# Nanobody designs against a bacterial ParE-like toxin domain-containing protein

Target sequence: MHYTTRRFWKCYDDLPPQVQETADQCYELLKADPSHPSLHFKKIGKKYWSVRAGLDYRALGVEVESGISWFWIGTHAEYDKLIGKL

Starting nanobody (both chains are numbered sequentially, without antibody numbering): QVKLQQSGGGLVQPGGSLRLSCAASESISSVPSMGWYRQAPGNQRELVATIFRRGSKIYADSVKGRFTISRDNAKNTVYLQMNNLEPGDTAVYYCNLAQRDGENTQVDYWGQGTQVTVSS

Structure prediction before any mutation:
């Protein structure tokens, strides 16, 4: 099961419109085929998960009781800084 | 609340064609995505096709080249043209609409389902 947070949607709203549509496509693929190679859906550490939204963007989620709660989306450079602090 | 009314479907021979329609009770012009899923008995519901707000589309590998999704914003309707139907396409087809409900929530709405049966 996949959930989104208020923080995720604030990050999403700051994306270029083309990237927003790529994120929407990734969400549909994640629901339908989490193994799809373009997603690069993987666990980071013990409780975090990531996907790729095209070449330059990434999303982060945290494992919850019934699935994953996606709390952030942004550039690959910002992602590298965030995962270094996790 | 968005209501989805499906039409089309039925029984066809292999190689035949059907067109499914899904009419929404509200405007679809700003809706992030609409599409179809299908479910055969004993299986999980699977994605068939999705059309996105900006016109991009995704298809399940099993239907690429045979199915075409399209939308008509003036009629608030999404269509699935299904050509070269195979017995493996037999399923109940469900229309889906994903929408943001407020700032913080995305909600999925589902149609009632329509049976497609491909049999000689």
């Amino acid at each position: 099961m996949h959930y989104t947070t208020r923080r995720f949607w604030k990050c999403y709203d700051d994306l270029p419109p083309q990237v927003q549509e790529t994120a929407d496509q990734c969400y549909e693929l994640l629901k339908a085929d989490p193994s799809h190679p373009s997603l690069h859906f993987k666990k980071i550490g013990k409780k975090y998960w990531s996907v790729r939204a095209g070449l330059d963007y990434r999303a982060l989620g945290v494992e919850v009781e019934s699935g994953i709660s996606w709390f952030w989306i942004g550039t690959h450079a910002e992602y590298d800084k965030l995962i270094g602090k996790l | 609340q968005v209501k989805l009314q499906q039409s089309g479907g039925g029984l066809v021979q292999p190689g035949g064609s059907l067109r499914l329609s899904c009419a929404a009770s509200e405007s679809i012009s700003s809706v992030p995505s609409m599409g179809w899923y299908r479910q055969a008995p004993g299986n999980q519901r699977e994605l068939v096709a999705t059309i996105f707000r900006r016109g991009s589309k995704i298809y399940a590998d099993s239907v690429k080249g045979r199915f075409t999704i399209s939308r008509d914003n003036a009629k608030n309707t999404v269509y699935l043209q299904m050509n070269n139907l195979e017995p493996g396409d037999t399923a109940v087809y469900y229309c889906n609409l994903a929408q943001r409900d407020g700032e913080n929530t995305q909600v999925d709405y589902w149609g009632q389902g329509t049976q497609v049966t491909v049999s000689s």

All structures and binding effects here are model predictions, and experiments might show something different.

## 1. Glu103Ile

The starting nanobody is the first reference. Its Glu103, in CDR3, only grazes target Trp9. The change is predicted to be neutral, so the reference stays. Ile103 packs against target Arg6 while binder Gln106 loses contact with Trp9, perhaps an even trade.

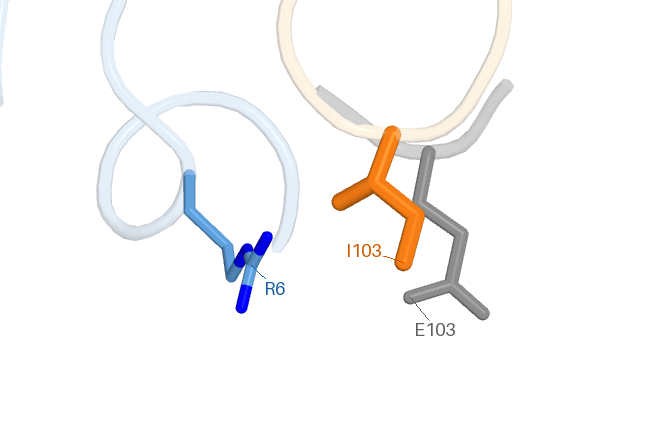
Glu103Ile beside target Arg6, with the old side chain gray, the new one orange and the target blue. Here and below, any dashes link polar atoms that lie close in one sampled model; the description keeps to bonds found in a majority of the models.

## 2. Ser56Arg and Asn96Asp

Ser56 in CDR2 hydrogen-bonds to target Glu21 and Gln25, while Asn96 in CDR3 has no stable contact. Predicted affinity decreases sharply, and both changes are dropped. The model cannot place this binder reliably. Arginine may be too long for serine's close-range bonds, but either change could be responsible.

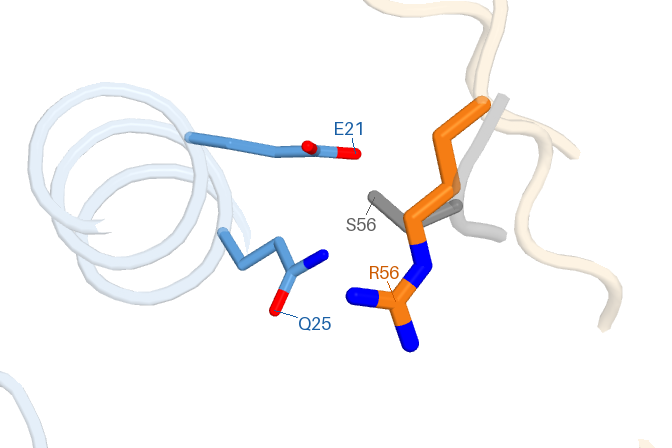
Ser56Arg with target Glu21 and Gln25.

## 3. Ile58Leu

Ile58 in CDR2 rests against target Leu29. Predicted affinity is essentially unchanged, and isoleucine stays. Leucine makes the same contact, suggesting that either hydrophobic shape serves.

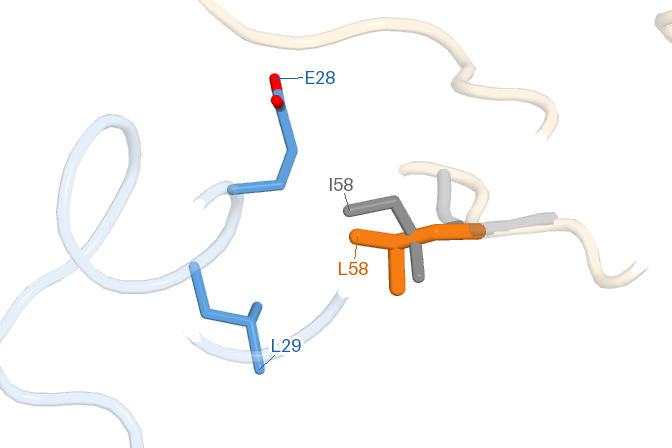
Ile58Leu near target Glu28 and Leu29.

## 4. Arg100Tyr

Arg100 in CDR3 lies against target Trp9 and forms a salt bridge with Asp13. By the model, the variant is far less likely to bind, and it is set aside. No reliable binding arrangement emerges. Tyrosine could pack against tryptophan, but it lacks the positive charge that probably anchors the loop to Asp13.

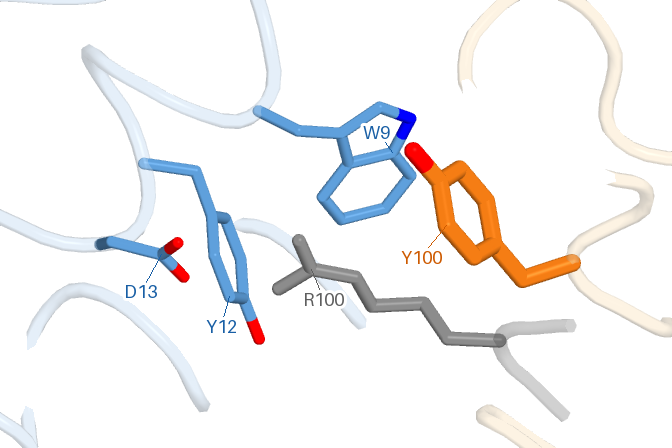
Arg100Tyr with target Trp9, Tyr12 and Asp13.

## 5. Pro32Leu

Pro32 in CDR1 makes only glancing contact with target Asp24. The change is predicted to stabilize the complex, and this design becomes the reference. Leu32 lightly touches target Trp9, Tyr12 and Asp24, although binder Gln106 loses its packing on Trp9. Longer reach or a freer backbone may help, but such faint contacts do not settle the cause.

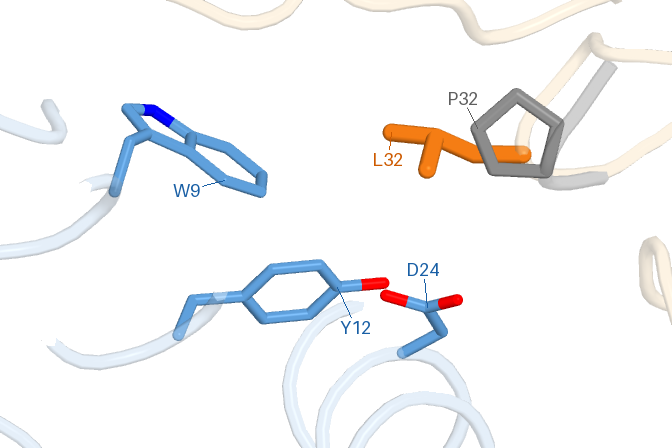
Pro32Leu with target Trp9, Tyr12 and Asp24.

## 6. Arg100Gly

This change removes the CDR3 side chain that meets target Trp9 and Asp13. It is predicted to be strongly deleterious, so arginine stays. Again the model finds no dependable placement. Neither glycine nor tyrosine can form the salt bridge, which points to the charge as important.

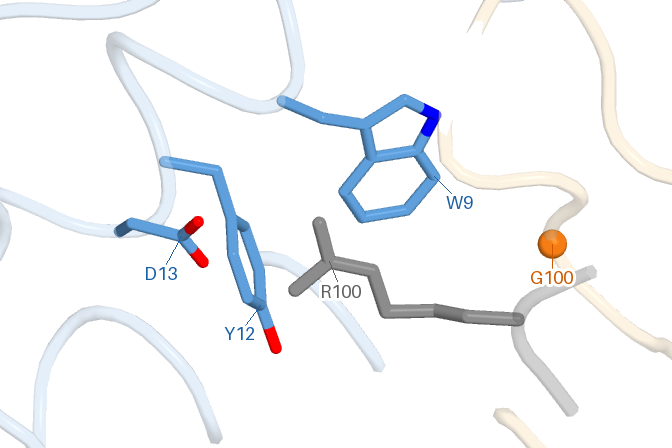
Arg100Gly with target Trp9, Tyr12 and Asp13.

## 7. Ala98Val

Ala98 in CDR3 has no consistent contact with the target. Predicted affinity increases, and valine joins the reference. Val98 reaches target Tyr27, probably filling a gap with nonpolar surface. Binder Asp108 and Arg54 gain hydrogen bonds to Tyr27 and Gln20, respectively, and Gln106 regains Trp9, while Leu47 and Thr50 give up contacts with target Glu28.

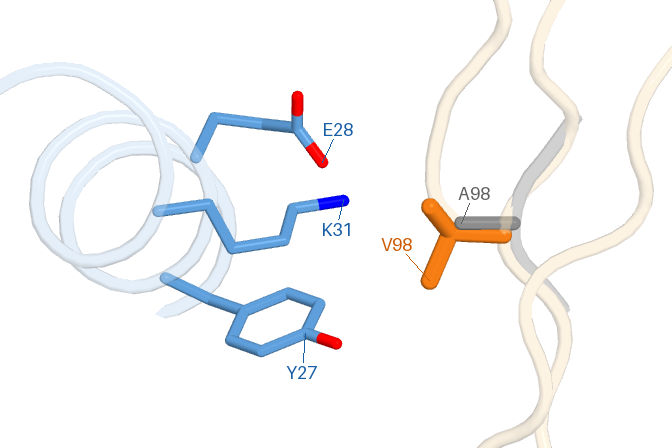
Ala98Val with target Tyr27, Glu28 and Lys31.

## 8. Ser33Thr and Asn104Asp

Ser33 in CDR1 brushes target Glu28. Asn104 in CDR3 packs against target Arg6 and Trp9, with a backbone hydrogen bond to the latter. The pair is predicted to destabilize the complex severely and is not kept. Thr33 hydrogen-bonds to Glu28, but Asp104 retains only Arg6. Binder Leu32 shifts from Asp24 to Trp9, and CDR2 loses contacts with Gln20 and Glu21. These losses may outweigh the new bond, though neither change is isolated.

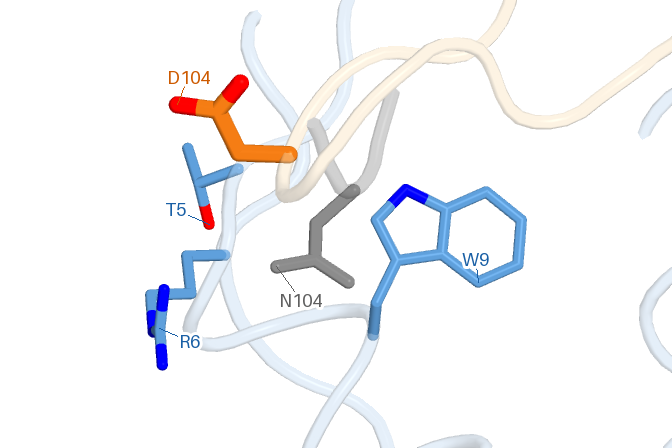
Asn104Asp with target Thr5, Arg6 and Trp9.

## 9. Leu32Ile and Phe52Tyr

Leu32 in CDR1 now packs against target Asp24. Phe52 in CDR2 lies across the helical residues Glu21, Asp24, Gln25 and Glu28. Predicted affinity decreases greatly, and the reference stands. Ile32 still meets Asp24, and Tyr52 trades packing on Glu28 for a hydrogen bond. However, binder Arg53, Arg54 and Gly55 lose hydrogen bonds to target Tyr12, Gln20 and Glu21, respectively. The added hydroxyl may displace CDR2, although Ile32 could also contribute.

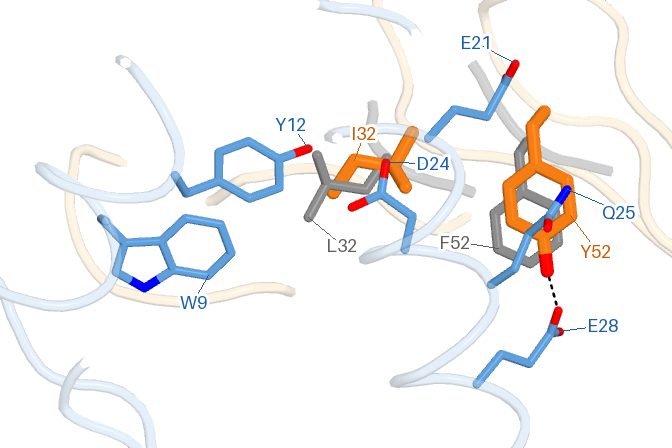
Phe52Tyr and Leu32Ile with target Trp9, Tyr12, Glu21, Asp24, Gln25 and Glu28.

## 10. Phe52Ile

Here Phe52, which spans the target helix from Glu21 to Glu28, changes alone. The model makes this variant much less likely to bind, so phenylalanine is retained. Ile52 no longer reaches Glu28, though binder Ser33 picks it up. Binder Leu32 and Val98 lose their packing, and Ser56 loses its hydrogen bond to Gln25. A flat ring seems to seat the binder better than a branched chain.

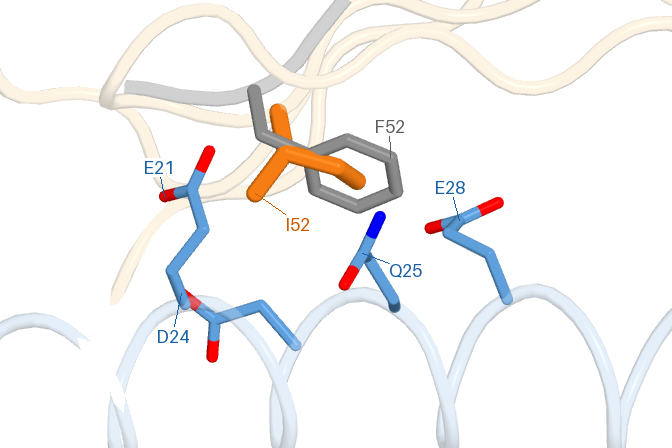
Phe52Ile with target Glu21, Asp24, Gln25 and Glu28.

## 11. Ser33Ala and Phe52Ala

Ser33 skims target Glu28, which Phe52 covers along with Glu21, Asp24 and Gln25. Together the changes are predicted to be highly deleterious, and neither is carried forward. Ala33 packs against Glu28, and binder Thr50 and Ser56 form new bonds to Gln25, but Ala52 reaches only Glu21 and Gln25. Losing the ring is a plausible cause given design 10, though Ala33 may share responsibility.

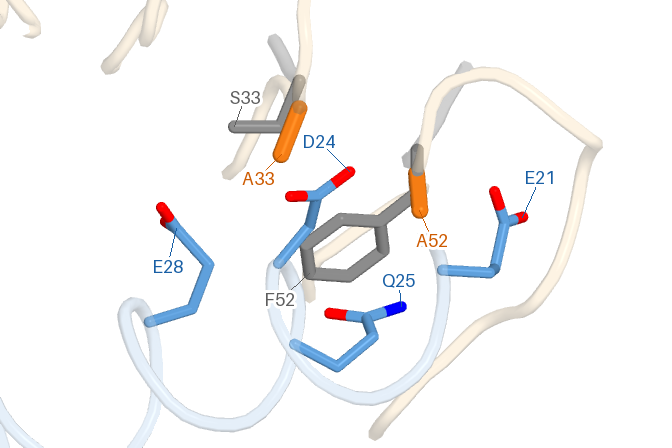
Phe52Ala and Ser33Ala with target Glu21, Asp24, Gln25 and Glu28.

## 12. Gln106Leu

Gln106 in CDR3 packs against target Trp9 and Tyr27. The change is predicted to be beneficial, giving a new reference. Leu106 keeps both partners, and its nonpolar side chain likely suits their rings better than an amide does. Binder Thr50 recovers its hydrogen bond to Glu28, while Arg54 loses the one to Gln20.

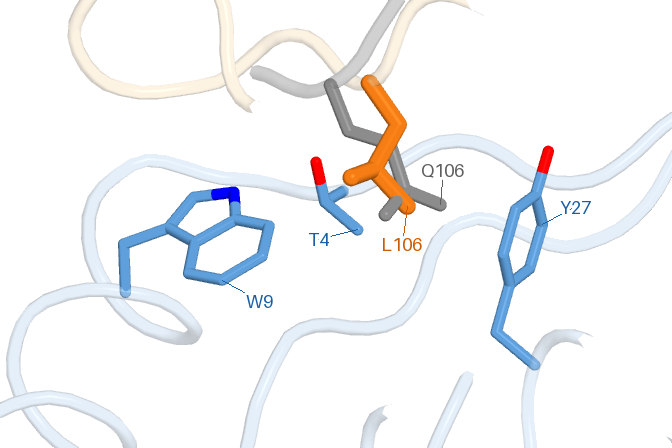
Gln106Leu with target Thr4, Trp9 and Tyr27.

## 13. Lys57Thr

Lys57 in CDR2 makes no lasting contact with the target. Predicted affinity holds about level, and lysine stays. Thr57 does not engage the target either, which probably explains the indifference.

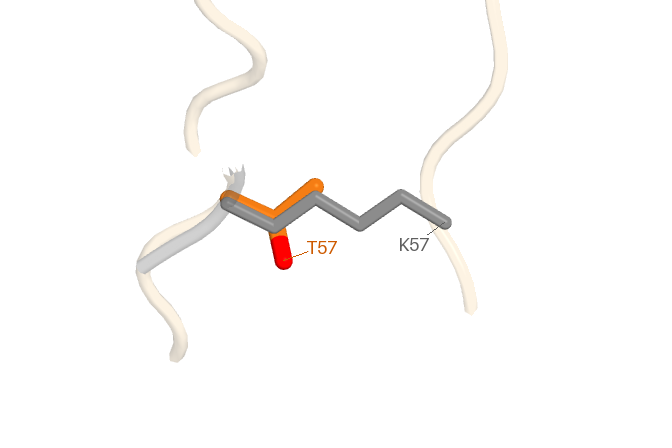
Lys57Thr, with no target residue close enough to draw.

## 14. Asn104Asp and Thr105Ser

In the current reference, Asn104 in CDR3 makes a backbone hydrogen bond to target Thr4 and packs against Thr5 and Arg6. Its neighbor Thr105 grazes Thr4 and Trp9. The pair is predicted to stabilize the complex, and both changes enter the reference. The new residues keep the same contacts, and binder Arg54 regains its bond to Gln20. A negative charge near Arg6 may help, but neither change is isolated. Asp104 also appears in the much poorer design 8, so its companion change or surroundings seem to matter.

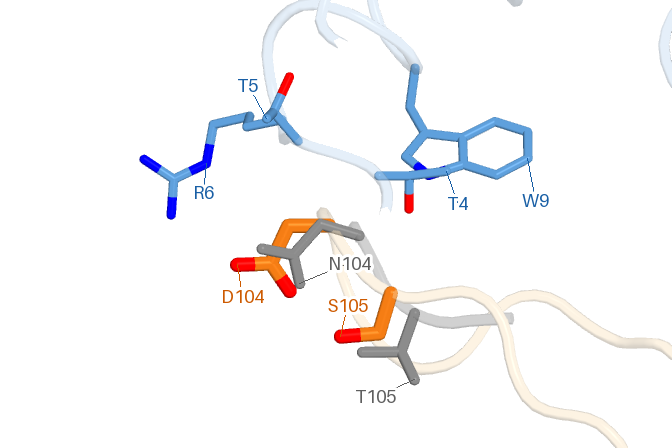
Asn104Asp and Thr105Ser with target Thr4, Thr5, Arg6 and Trp9.

## 15. Val98Glu

Val98 in CDR3 sits against target Tyr27. Predicted affinity decreases steeply, so valine remains. Glu98 forms a salt bridge with target Lys31 but lies close to negatively charged Glu28 and gives up the Tyr27 packing. Binder Asn96, Asp108 and Arg54 also lose hydrogen bonds to Lys31, Tyr27 and Gln20, respectively. Repulsion and lost contacts probably outweigh the salt bridge.

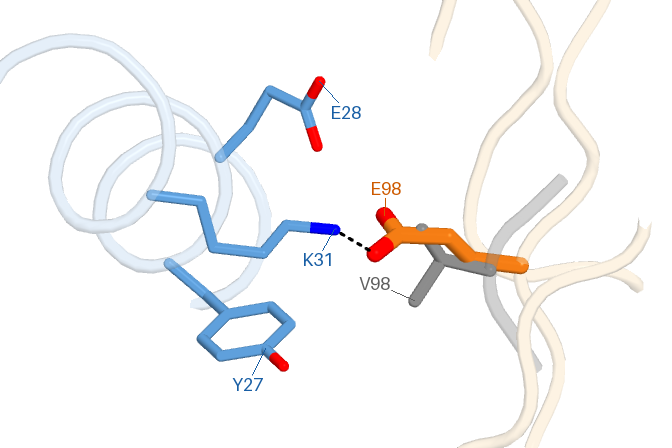
Val98Glu with target Tyr27, Glu28 and Lys31.

## 16. Ser105Tyr

Ser105 in CDR3 lightly touches target Thr4 and Trp9. By the model, the variant is less likely to bind, and serine is kept. Tyr105 makes the same faint contacts, while binder Asp104 gains a salt bridge with Arg6 and loses its packing on Thr5. The bulky ring may disturb the loop, but the contacts offer no clear explanation.

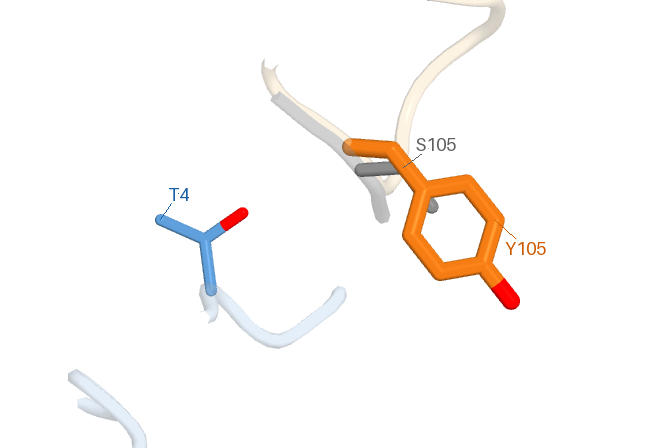
Ser105Tyr beside target Thr4.

## 17. Asp108Gly

Asp108 in CDR3 packs against and hydrogen-bonds to target Tyr27, and forms a salt bridge with Lys31 despite lying near the like-charged Glu28. The change is predicted to destabilize the complex and is dropped. Gly108 has no stable contact, binder Asn96 loses its bond to Lys31, and Val98 loses Tyr27. Aspartate's interactions appear to be worth more than any relief from repulsion.

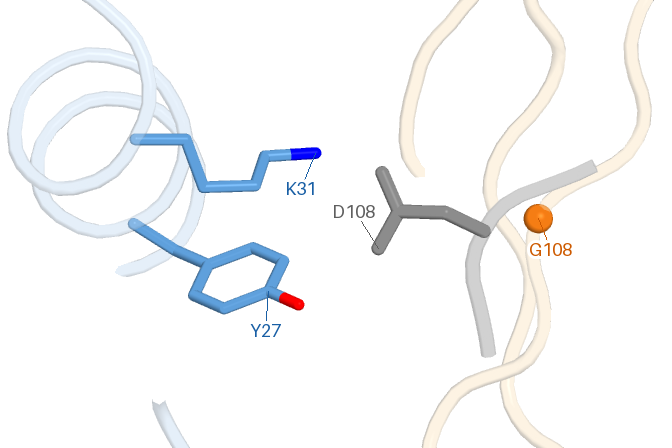
Asp108Gly with target Tyr27 and Lys31.

## The best design and what the target favors

Design 14 is the best overall, with a confidently modelled interface and predicted binding far better than at the start. It carries Pro32Leu, Ala98Val, Asn104Asp, Thr105Ser and Gln106Leu.

Final sequence: QVKLQQSGGGLVQPGGSLRLSCAASESISSVLSMGWYRQAPGNQRELVATIFRRGSKIYADSVKGRFTISRDNAKNTVYLQMNNLEPGDTAVYYCNLVQRDGEDSLVDYWGQGTQVTVSS

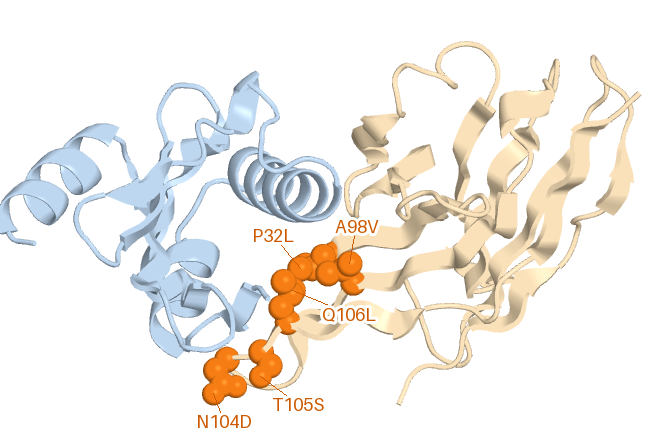
The final complex, with the target pale blue, the binder pale orange and side chains that differ from the start as orange spheres.

The predictions favor two anchors on the binder: phenylalanine at 52, across the target helix from Glu21 to Glu28, and arginine at 100, against Trp9 and Asp13. Around Phe52, binder residues 53 to 56 supply hydrogen bonds, and Tyr37 and Thr50 bond to target Glu28. Aspartate at 108 is favored for engaging target Tyr27 and Lys31.

The model also prefers modest nonpolar side chains near the target's aromatic residues: valine at 98, leucine at 106 and, with less clear contacts, leucine at 32. Asp104 and Ser105 are favored as a pair beside target Thr4 to Arg6. The changes tried at binder positions 57, 58 and 103 make little predicted difference.

The predictions argue against replacing either anchor, removing the Asp108 side chain, putting a bulky ring at 105, or placing an acid at 98 beside target Glu28. A new hydrogen bond or salt bridge tends not to pay off in the model when it comes at the cost of established contacts nearby.